# Refining an antibody Fv against ParE

The target was plasmid stabilization protein ParE from an unclassified Hyphomonas, possibly a single domain of it.

Target sequence: MILRLTPAAEHDLRRIFNEGVRLFGEAQARRYVEQIGKALRFVGDFPEAVRLREEFYRPVRVHRAGAHVIIFDIVGDEVIVIRIRHGHEDWSTD

Starting Fv, numbered sequentially along each chain: VH: EVQLVESGGGLVQPGGSLRLSCAASGFNFGSYTIHWVRQSPGKGLEWVARIYPGSGTTRYADSVKGRFTISADTSKNTAYLQMNSLRAEDTAIYYCSRSLGPDVPDMGYWGQGTLVTVSS VL: DIQMTQSPILLSASVGDRVTITCRASQDDSDDVAWYQQRTNGSPRLLIYSTDRLQSGVPSRFSGSRSGTDFTLTISSLQPEDEADYYCQQDDLSVDTFGAGTKVEIK

Predicted structure:
């Protein structure tokens, strides 16, 4: 499937990098964003391995990537990454 | 043009029932989340319930769970809020609203509201 | 769940003033907020979503920003039509928690 990020998801990733640089320095921020990149590849390769979650404003799929979660949907032949948000307890548990 | 029109408000006794309607037009009804948000007189906004008509998925605020039921009829482009076991604290203006976009959950469109009064 | 504490409850200012309304999230894992305006006898109106994105048709004197768990709505030069109640809302994918509101009055 083709993986596509919304403009909001792209902005989220830039914000994660910039915050990481401010808190931990550029080298650690790069490694962390690379970790998210690996999780994005997994989601693109195996999107149906991630179950649909229904507690949000609409049904979406949620995959953990470090301290963040990748929020996405499958639309036709595309995997659409909607947001990359900081995970919190409510999203980490069923 | 996106439009949302609430109806069905009125005066009802405690323990009674009332059904609100939200008639929607100008968009693909199945593709956007519809919410009910209420506002007690002189008070702030309180989210009540939402439905995603494409899947029928619903969620409720704890204060109304078990008493209110949100539903949608895609053939009529209309969402409903069935309110049972009404209490004085349910007195409010009830708004329906729609998410700004399929991927943007914020409430970008609002109806005019309908008043529900629960009084003896 | 994340609680949104909004301040001040009441703000009185003159036309032309810069006004600032704050919404504090109870947890550091709140990523974004939305801001709504409600004039007397009107329905709520979305002003800002995703913390700093201006909704179409909203004047550019409105802006949003964030510092840590503090989210801010700023009106750069208050106009008479800006007299209203203002609400923040958690802009995560649940979209259900509103702040208590801030009344802005023209003095």
């Amino acid at each position: 499937m083709i993986l596509r990020l919304t403009p909001a998801a792209e902005h989220d990733l830039r914000r994660i990098f910039n915050e990481g640089v401010r808190l931990f320095g550029e080298a650690q921020a790069r490694r962390y964003v690379e970790q998210i990149g690996k999780a994005l590849r997994f989601v693109g390769d195996f999107p149906e391995a991630v179950r649909l979650r229904e507690e949000f404003y609409r049904p979406v799929r949620v995959h953990r990537a470090g301290a963040h979660v990748i929020i996405f949907d499958i639309v036709g032949d595309e995997v659409i990454v909607i947001r990359i948000r900081h995970g919190h307890e409510d999203w980490s548990t069923d | 043009e996106v439009q949302l029109v609430e109806s069905g408000g009125g005066l009802v006794q405690p323990g009674g029932s009332l059904r609100l309607s939200c008639a929607a037009s100008g968009f693909n009804f199945g593709s956007y989340t519809i919410h009910w948000v209420r506002q007690s007189p002189g008070k702030g906004l309180e989210w009540v319930a939402r439905i995603y008509p494409g899947s029928g998925t619903t969620r409720y605020a704890d204060s109304v769970k078990g008493r209110f039921t949100i539903s949608a009829d895609t053939s009529k482009n209309t969402a409903y809020l069935q309110m049972n076991s009404l209490r004085a604290e349910d007195t409010a203006i009830y708004y329906c609203s729609r998410s700004l976009g399929p991927d943007v959950p914020d409430m970008g469109y609002w109806g005019q509201g309908t008043l529900v009064t629960v009084s003896s | 769940d994340i609680q949104m504490t909004q301040s001040p409850i009441l703000l009185s200012a003159s036309v032309g003033d810069r006004v600032t309304i704050t919404c504090r999230a109870s947890q550091d894992d709140s990523d974004d907020v939305a801001w709504y305006q409600q004039r007397t006898n009107g329905s709520p109106r979305l002003l800002i979503y995703s913390t700093d994105r201006l909704q179409s048709g909203v004047p550019s004197r409105f802006s949003g920003s964030r510092s840590g768990t503090d989210f801010t709505l700023t009106i750069s030069s208050l106009q008479p039509e800006d007299e209203a109640d203002y609400y923040c809302q958690q802009d995560d994918l649940s979209v259900d928690t509103f702040g208590a509101g801030t009344k802005v009055e023209i003095k």

Nothing was measured in the laboratory; all structures and effects on binding are computed predictions.

## 1. Both CDR3 loops

The first step combined heavy-chain p.Pro105Asp with light-chain p.Leu93Phe/p.Ser94Gly. Pro105 rested against target Tyr57. Leu93 contacted target Phe56, Tyr57 and Ile71, with a backbone hydrogen bond to Tyr57, while Ser94 grazed target residues 55–57.

The variant ranked far worse than the starting design, which remained the reference. No reliable complex emerged. Added charge and bulk around target Tyr57 may have disrupted its packing.

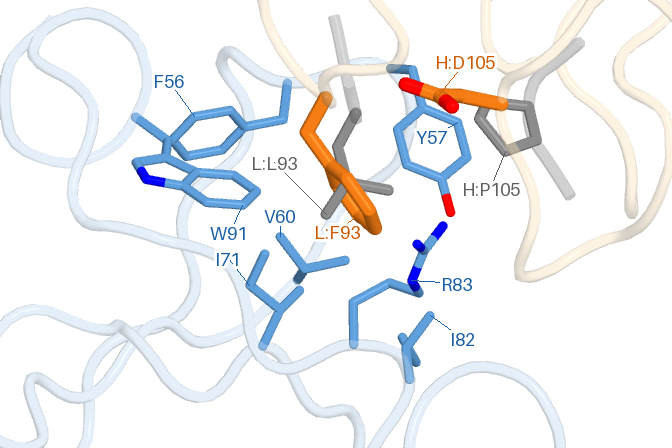
Light-chain p.Leu93Phe and heavy-chain p.Pro105Asp near target Phe56, Tyr57 and Ile71, with old side chains gray, new ones orange and target residues blue. Here and below, any dashes link polar atoms that lie close in one sampled model; the text goes by what most predictions agree on, which may be fewer bonds.

## 2. Three light-chain loops

The light chain received p.Asp29Asn/p.Ser50Asn/p.Ser94Ile. Asp29 lay against target His86 and His88, Ser50 brushed target Arg83, and Ser94 skimmed target Glu55, Phe56 and Tyr57.

This set was predicted to be beneficial and became the reference. Asn29 hydrogen-bonded to target His88 and Asn50 to target Arg83, while Ile94 packed against target Glu55, Phe56, Asp90 and Trp91. Longer reach at 50 and a greasy side chain beside aromatic rings at 94 plausibly helped, though no replacement was isolated.

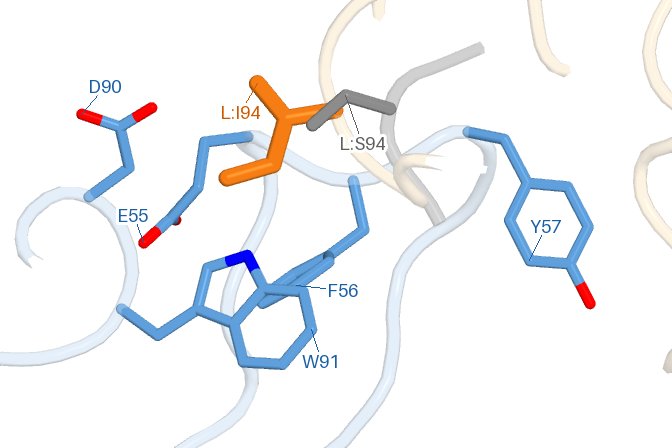
Light-chain p.Ser94Ile beside target Glu55, Phe56, Asp90 and Trp91.

## 3. Heavy-chain 33 and 50, light-chain 31

Heavy-chain p.Thr33Glu/p.Arg50Thr accompanied light-chain p.Asp31Tyr. Thr33 and Arg50 flanked target Tyr57, hydrogen-bonding to the target backbone at Tyr57 and Glu55 respectively. Asp31 formed a salt bridge with target Arg85 and a hydrogen bond with target His88.

The design scored far below the reference, and its placement was uncertain. Disturbing polar anchors on both chains at once may explain this.

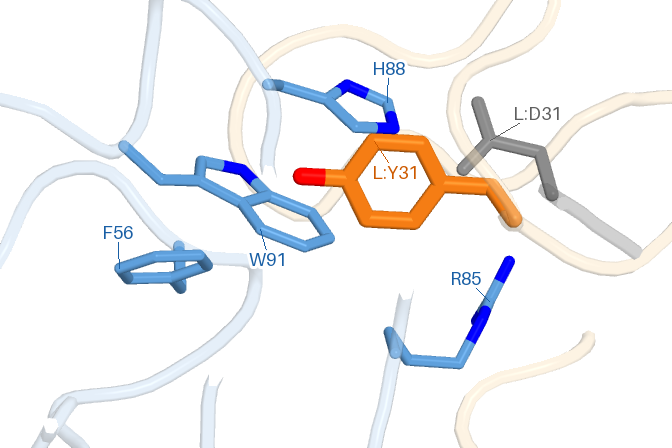
Light-chain p.Asp31Tyr, overlaid on the earlier pose, near target Arg85 and His88.

## 4. Heavy-chain CDR2 and CDR3

Next came heavy-chain p.Ser55Glu/p.Thr57Ser/p.Pro105Tyr. Ser55 lightly touched target Pro59, Thr57 leaned on target Glu54, and Pro105 on target Tyr57.

The predicted effect was strongly deleterious, with no dependable docking. Tyrosine may have been too large for the proline's place, though the other replacements could have contributed.

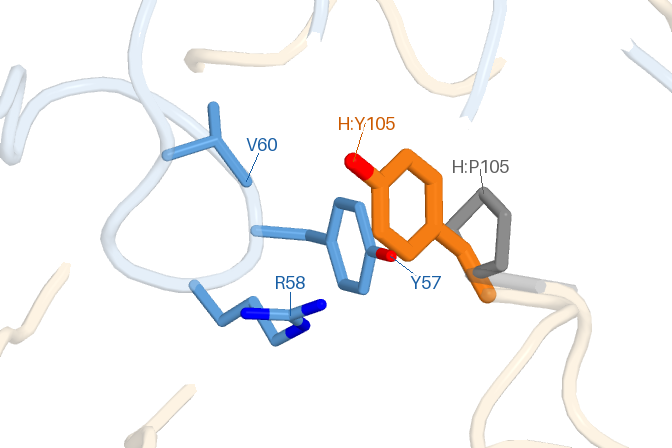
Heavy-chain p.Pro105Tyr, overlaid on the earlier pose, near target Tyr57 and Arg58.

## 5. The tip of heavy-chain CDR3

Heavy-chain p.Pro102Trp/p.Asp103Gly was paired with light-chain p.Arg53Asn. The backbone of Pro102 hydrogen-bonded to target Tyr57 and Arg58, Asp103 contacted target Thr6 and Ile82, and Arg53 just reached target His11.

The result ranked worse. Trp102 packed against target Arg58, Val75, Ile80 and Ile82, Gly103 made backbone hydrogen bonds to target Tyr57 and Arg83, and Asn53 had no lasting contact. Heavy-chain Tyr52 gained a hydrogen bond to target Arg58, but heavy-chain Thr33 lost its packing on target Tyr57. The new hydrophobic contacts may not have repaid the cost of a reshaped, more flexible loop.

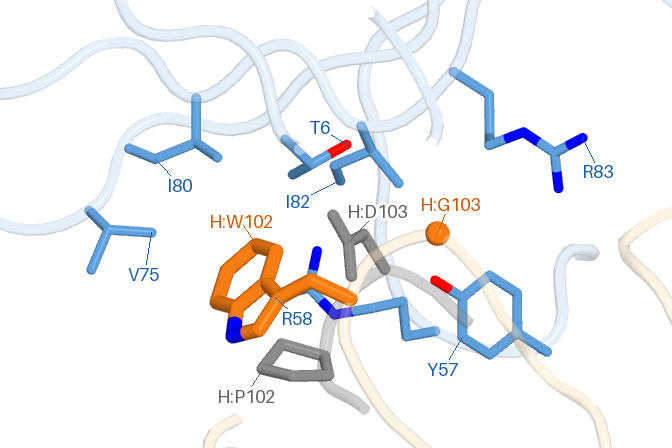
Heavy-chain p.Pro102Trp/p.Asp103Gly near target Arg58, Val75, Ile80 and Ile82, with the old binder overlaid on the new pose.

## 6. Lysine at heavy-chain 52

Heavy-chain p.Tyr52Lys exchanged a ring that lay against target Arg58 and Pro59.

Alone, it scored far below the reference and left the binding mode unresolved. Aromatic rings stack well on arginine and proline, so losing that surface was a likely cause, perhaps compounded by charge repulsion.

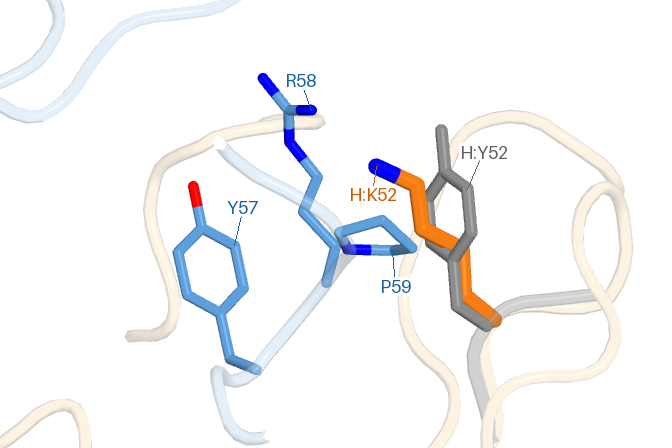
Heavy-chain p.Tyr52Lys, overlaid on the earlier pose, beside target Arg58 and Pro59.

## 7. Heavy-chain 50 and 52, light-chain 30

This step joined heavy-chain p.Arg50Phe/p.Tyr52Gln to light-chain p.Ser30His. Arg50 engaged the target's Glu55 backbone and Tyr57, and Tyr52 its Arg58 and Pro59. Ser30 grazed target Arg15, Arg85 and His86.

The combination was predicted to be strongly deleterious, yielding no trustworthy complex. Phenylalanine cannot donate arginine's hydrogen bond and glutamine lacks a ring, so neighbouring supports were probably lost together.

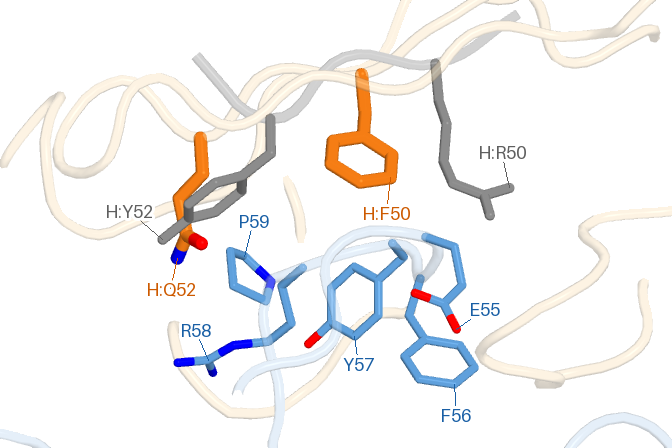
Heavy-chain p.Arg50Phe/p.Tyr52Gln along target Glu55 to Pro59.

## 8. Heavy-chain 50, light-chain 31 and 53

Heavy-chain p.Arg50Tyr came with light-chain p.Asp31Leu/p.Arg53His. Arg50 held target Glu55 and Tyr57, Asp31 bonded to target Arg85 and His88, and Arg53 brushed target His11.

The variant scored below the reference. Tyr50 still packed on target Tyr57 but hydrogen-bonded to the backbone of target Phe56 and Tyr57 instead. Leu31 hardly reached target Arg85, which paired with light-chain Asp32, and His53 made no stable contact. Heavy-chain Thr33 lost its packing. The missing acid at 31 and the altered bonding at 50 were both possible costs.

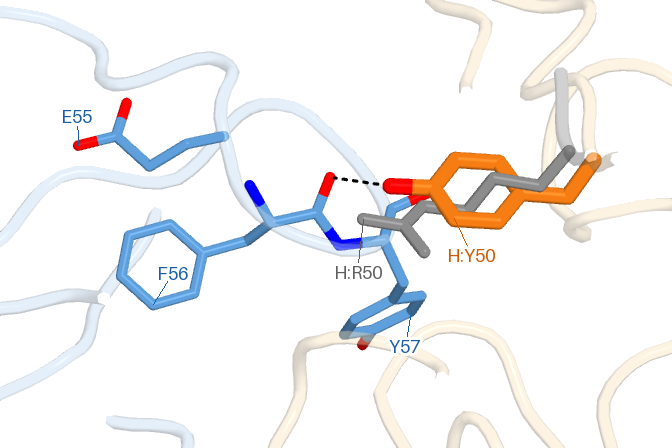
Heavy-chain p.Arg50Tyr beside target Glu55, Phe56 and Tyr57.

## 9. Heavy-chain 33 and 105, light-chain 31

Heavy-chain p.Thr33Leu/p.Pro105Asn was combined with light-chain p.Asp31Arg. Thr33 and Pro105 both contacted target Tyr57, Thr33 also bonding to its backbone, while Asp31 paired with target Arg85 and His88.

It ranked far worse, without a convincing pose. Facing target Arg85 with another arginine could be repulsive, and leucine lacks threonine's hydroxyl; their shares of the loss were unknown.

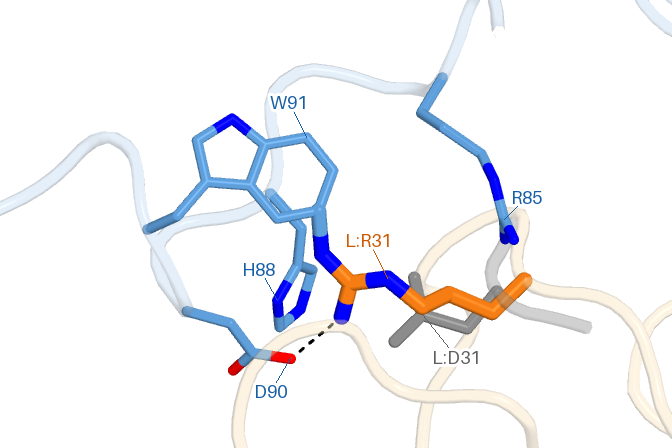
Light-chain p.Asp31Arg near target Arg85 and His88.

## 10. Valine at heavy-chain 52

Heavy-chain p.Tyr52Val placed a small hydrophobic residue where the ring had met target Arg58 and Pro59.

A large drop below the reference followed, and the Fv could not be placed reliably. Since valine adds no charge, the missing ring offered a common explanation for this result and step 6.

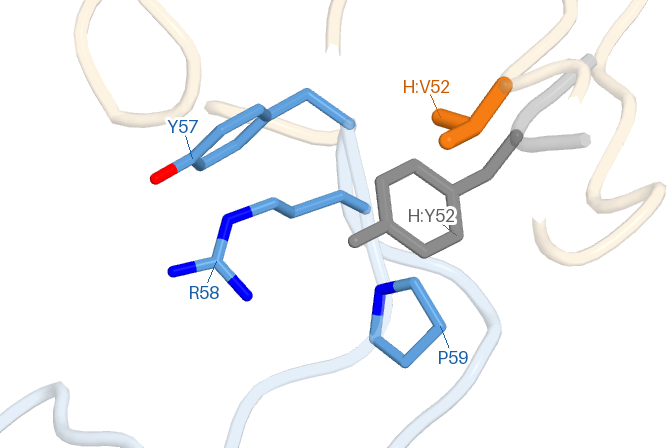
Heavy-chain p.Tyr52Val beside target Arg58 and Pro59.

## 11. Heavy-chain 105, light-chain 50 and 93

Heavy-chain p.Pro105Gly joined light-chain p.Asn50Ser/p.Leu93His. Pro105 contacted target Tyr57, and Asn50 hydrogen-bonded to target Arg83. Leu93 sat against target Phe56, Tyr57 and Ile71, its backbone bonded to Tyr57.

The set was predicted to be strongly deleterious. Gly105 and Ser50 only skimmed their former partners. His93 still touched target Phe56 and Tyr57 but lost Ile71 and the backbone bond. Thinner contacts at all three positions probably added up.

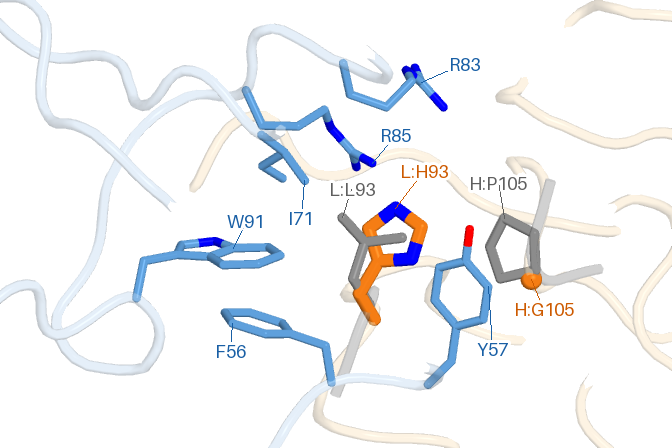
Light-chain p.Leu93His and heavy-chain p.Pro105Gly around target Phe56, Tyr57 and Ile71.

## 12. Lysine at heavy-chain 50

Heavy-chain p.Arg50Lys kept the charge of a residue that bonded to the target's Glu55 backbone and lay against its Tyr57.

The design ranked worse. Lys50 retained the packing but not the hydrogen bond, and heavy-chain Thr33 and Asp103 lost packing on target Tyr57 and Thr6 respectively. Positive charge apparently could not substitute for the reach and geometry of the guanidinium group.

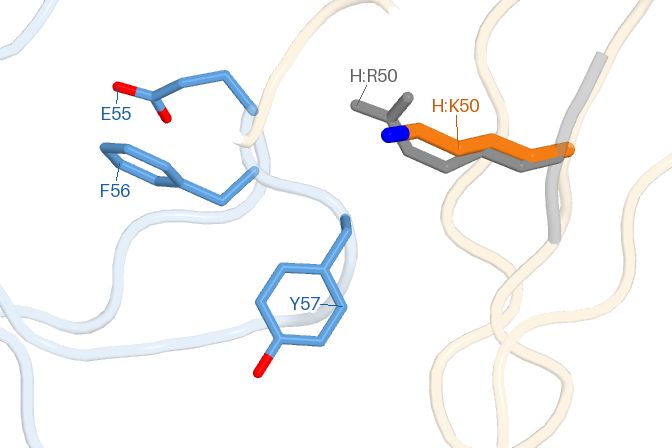
Heavy-chain p.Arg50Lys beside target Glu55 and Tyr57.

## 13. Heavy-chain 52, light-chain 32 and 52

Heavy-chain p.Tyr52Trp was tried with light-chain p.Asp32Phe/p.Asp52Asn. Tyr52 covered target Arg58 and Pro59. Asp32 formed salt bridges with target Arg15 and Arg83, despite lying near target Asp12, and Asp52 had no persistent partner.

This variant scored far below the reference and gave no credible arrangement. Losing the salt bridges was one plausible cause, and the larger ring at heavy-chain 52 another.

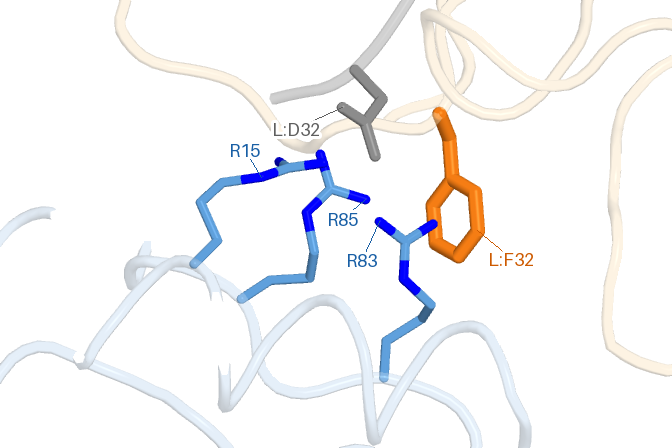
Light-chain p.Asp32Phe, overlaid on the earlier pose, near target Arg15, Arg83 and Arg85.

## 14. Arginine at heavy-chain 52

Heavy-chain p.Tyr52Arg again changed the partner of target Arg58 and Pro59.

It was predicted to be deleterious, though less so than lysine or valine. Arg52 packed on target Arg58 despite their like charges, but lost Pro59. Heavy-chain Thr33, Thr57 and Pro102 shed contacts, while heavy-chain Asp103 and light-chain Leu93 gained some. The flat guanidinium group may have partly imitated the ring.

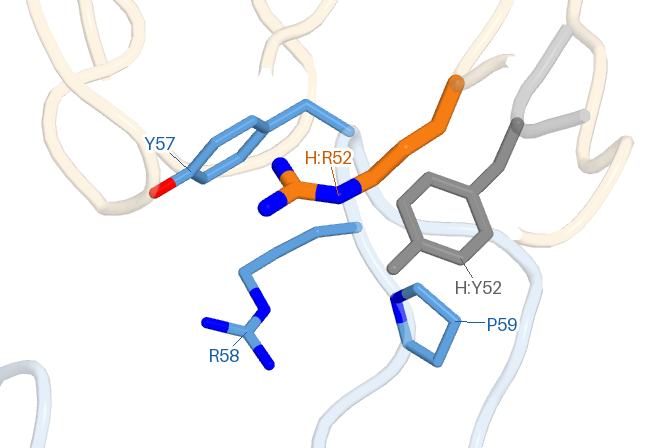
Heavy-chain p.Tyr52Arg beside target Arg58 and Pro59.

## 15. Methionine at heavy-chain 50

Heavy-chain p.Arg50Met put an uncharged chain where arginine had engaged the target's Glu55 backbone and Tyr57.

The replacement scored below the reference. Met50 kept the packing on target Tyr57 but lost the hydrogen bond. As with lysine, this suggested that the bond to target Glu55 mattered.

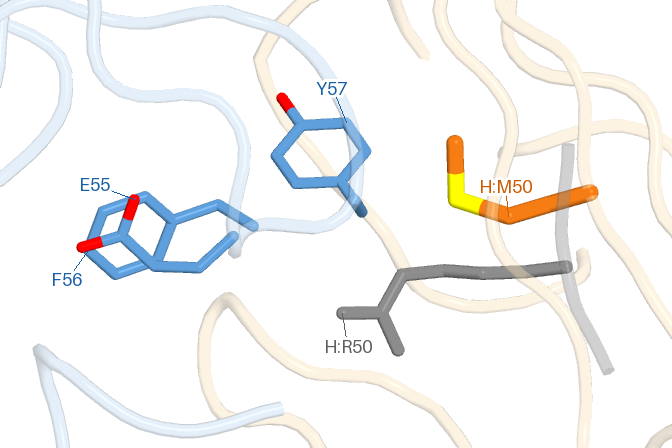
Heavy-chain p.Arg50Met beside target Glu55 and Tyr57.

## 16. Valine at light-chain 30

Light-chain p.Ser30Val altered a residue in marginal contact with target Arg15, Arg85 and His86.

It ranked better and was carried forward as the reference. Val30 made no steady target contact. Heavy-chain Ser55 now packed on target Pro59, and heavy-chain Asp103 packed against and hydrogen-bonded to target Tyr57, while heavy-chain Thr33 lost its packing and Pro102 its backbone bonds. These shifts did not clearly explain the gain; an effect on loop shape was possible.

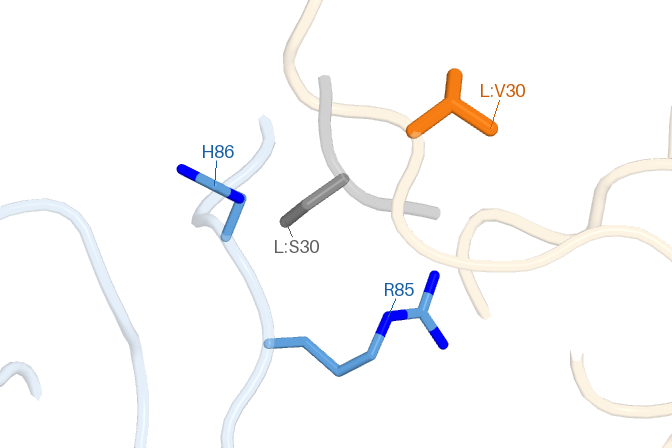
Light-chain p.Ser30Val near target Arg85 and His86.

## 17. Heavy-chain 55, light-chain 92 and 94

Heavy-chain p.Ser55Lys accompanied light-chain p.Asp92Ser/p.Ile94Phe. Ser55 touched target Pro59. Asp92, close to the like-charged target Asp90, packed on target His88 and bonded through its backbone to target Trp91. Ile94 contacted target Glu55, Phe56, Asp90 and Trp91.

The predicted effect was deleterious. Lys55 kept its contact, but Ser92 disengaged and Phe94 lost target Glu55. Target Arg85 switched its salt bridge from light-chain Asp31 to Asp32, and heavy-chain CDR3 contacts shifted. A looser light-chain CDR3 may have outweighed any relief of repulsion.

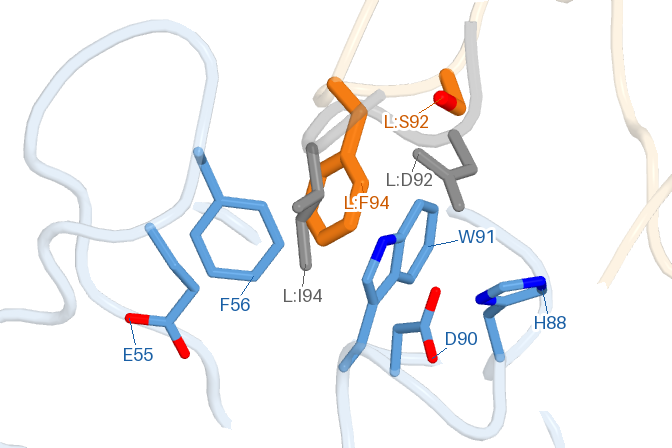
Light-chain p.Asp92Ser/p.Ile94Phe near target Glu55, Phe56, His88, Asp90 and Trp91.

## 18. Alanine at heavy-chain 105

Heavy-chain p.Pro105Ala trimmed the proline resting against target Tyr57.

The variant ranked worse. Ala105 still touched that tyrosine, but heavy-chain Ser55 and Asp103 lost the contacts gained in step 16, and heavy-chain Pro102 recovered its backbone bonds. Proline probably helped by stiffening the loop as well as by packing.

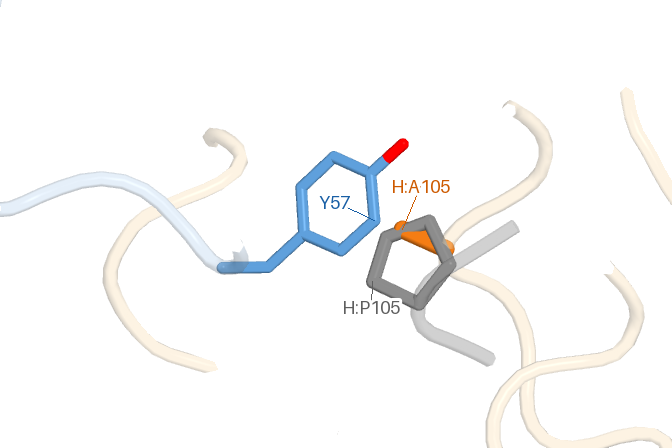
Heavy-chain p.Pro105Ala beside target Tyr57.

## What ParE asks of a binder

The best design came from step 16 and carried light-chain p.Asp29Asn/p.Ser30Val/p.Ser50Asn/p.Ser94Ile, with the heavy chain unchanged. It ranked far better than the start, and its predicted interface was moderately confident.

Final sequence: VH: EVQLVESGGGLVQPGGSLRLSCAASGFNFGSYTIHWVRQSPGKGLEWVARIYPGSGTTRYADSVKGRFTISADTSKNTAYLQMNSLRAEDTAIYYCSRSLGPDVPDMGYWGQGTLVTVSS VL: DIQMTQSPILLSASVGDRVTITCRASQDNVDDVAWYQQRTNGSPRLLIYNTDRLQSGVPSRFSGSRSGTDFTLTISSLQPEDEADYYCQQDDLIVDTFGAGTKVEIK

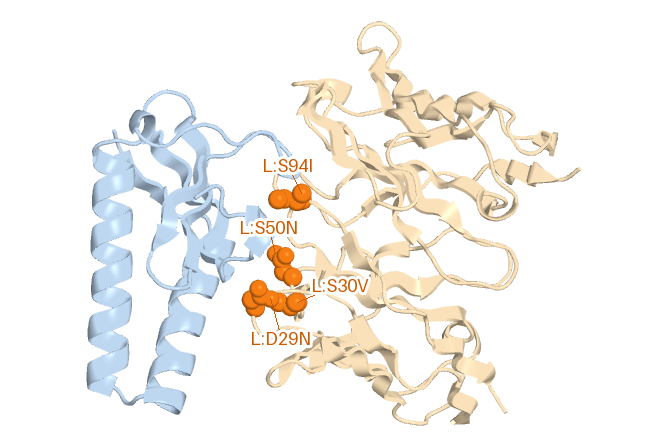
The final complex, with the target pale blue, the binder pale orange and side chains differing from the start as orange spheres.

The predictions favored a close fit around the target loop from Glu54 to Pro59, especially Tyr57. Single replacements supported heavy-chain arginine at 50 for backbone hydrogen bonding, tyrosine at 52 for covering target Arg58 and Pro59, and proline at 105 for rigid packing. They also favored valine over serine at light-chain 30, for unclear reasons.

Evidence from combined replacements was less direct. It favored a hydroxyl at heavy-chain 33, and aliphatic light-chain Leu93 and Ile94 against target Phe56 and Trp91. Facing the target's stretch from Arg83 to His88, it favored acidic light-chain Asp31, Asp32 and Asp92, with hydrogen-bonding asparagines at light-chain 29 and 50.

The predictions argued against positive charge opposite target Arg58 or Arg85, against stripping the acids that face the target's arginines, and against changing the size or polarity of the side chains enclosing target Tyr57.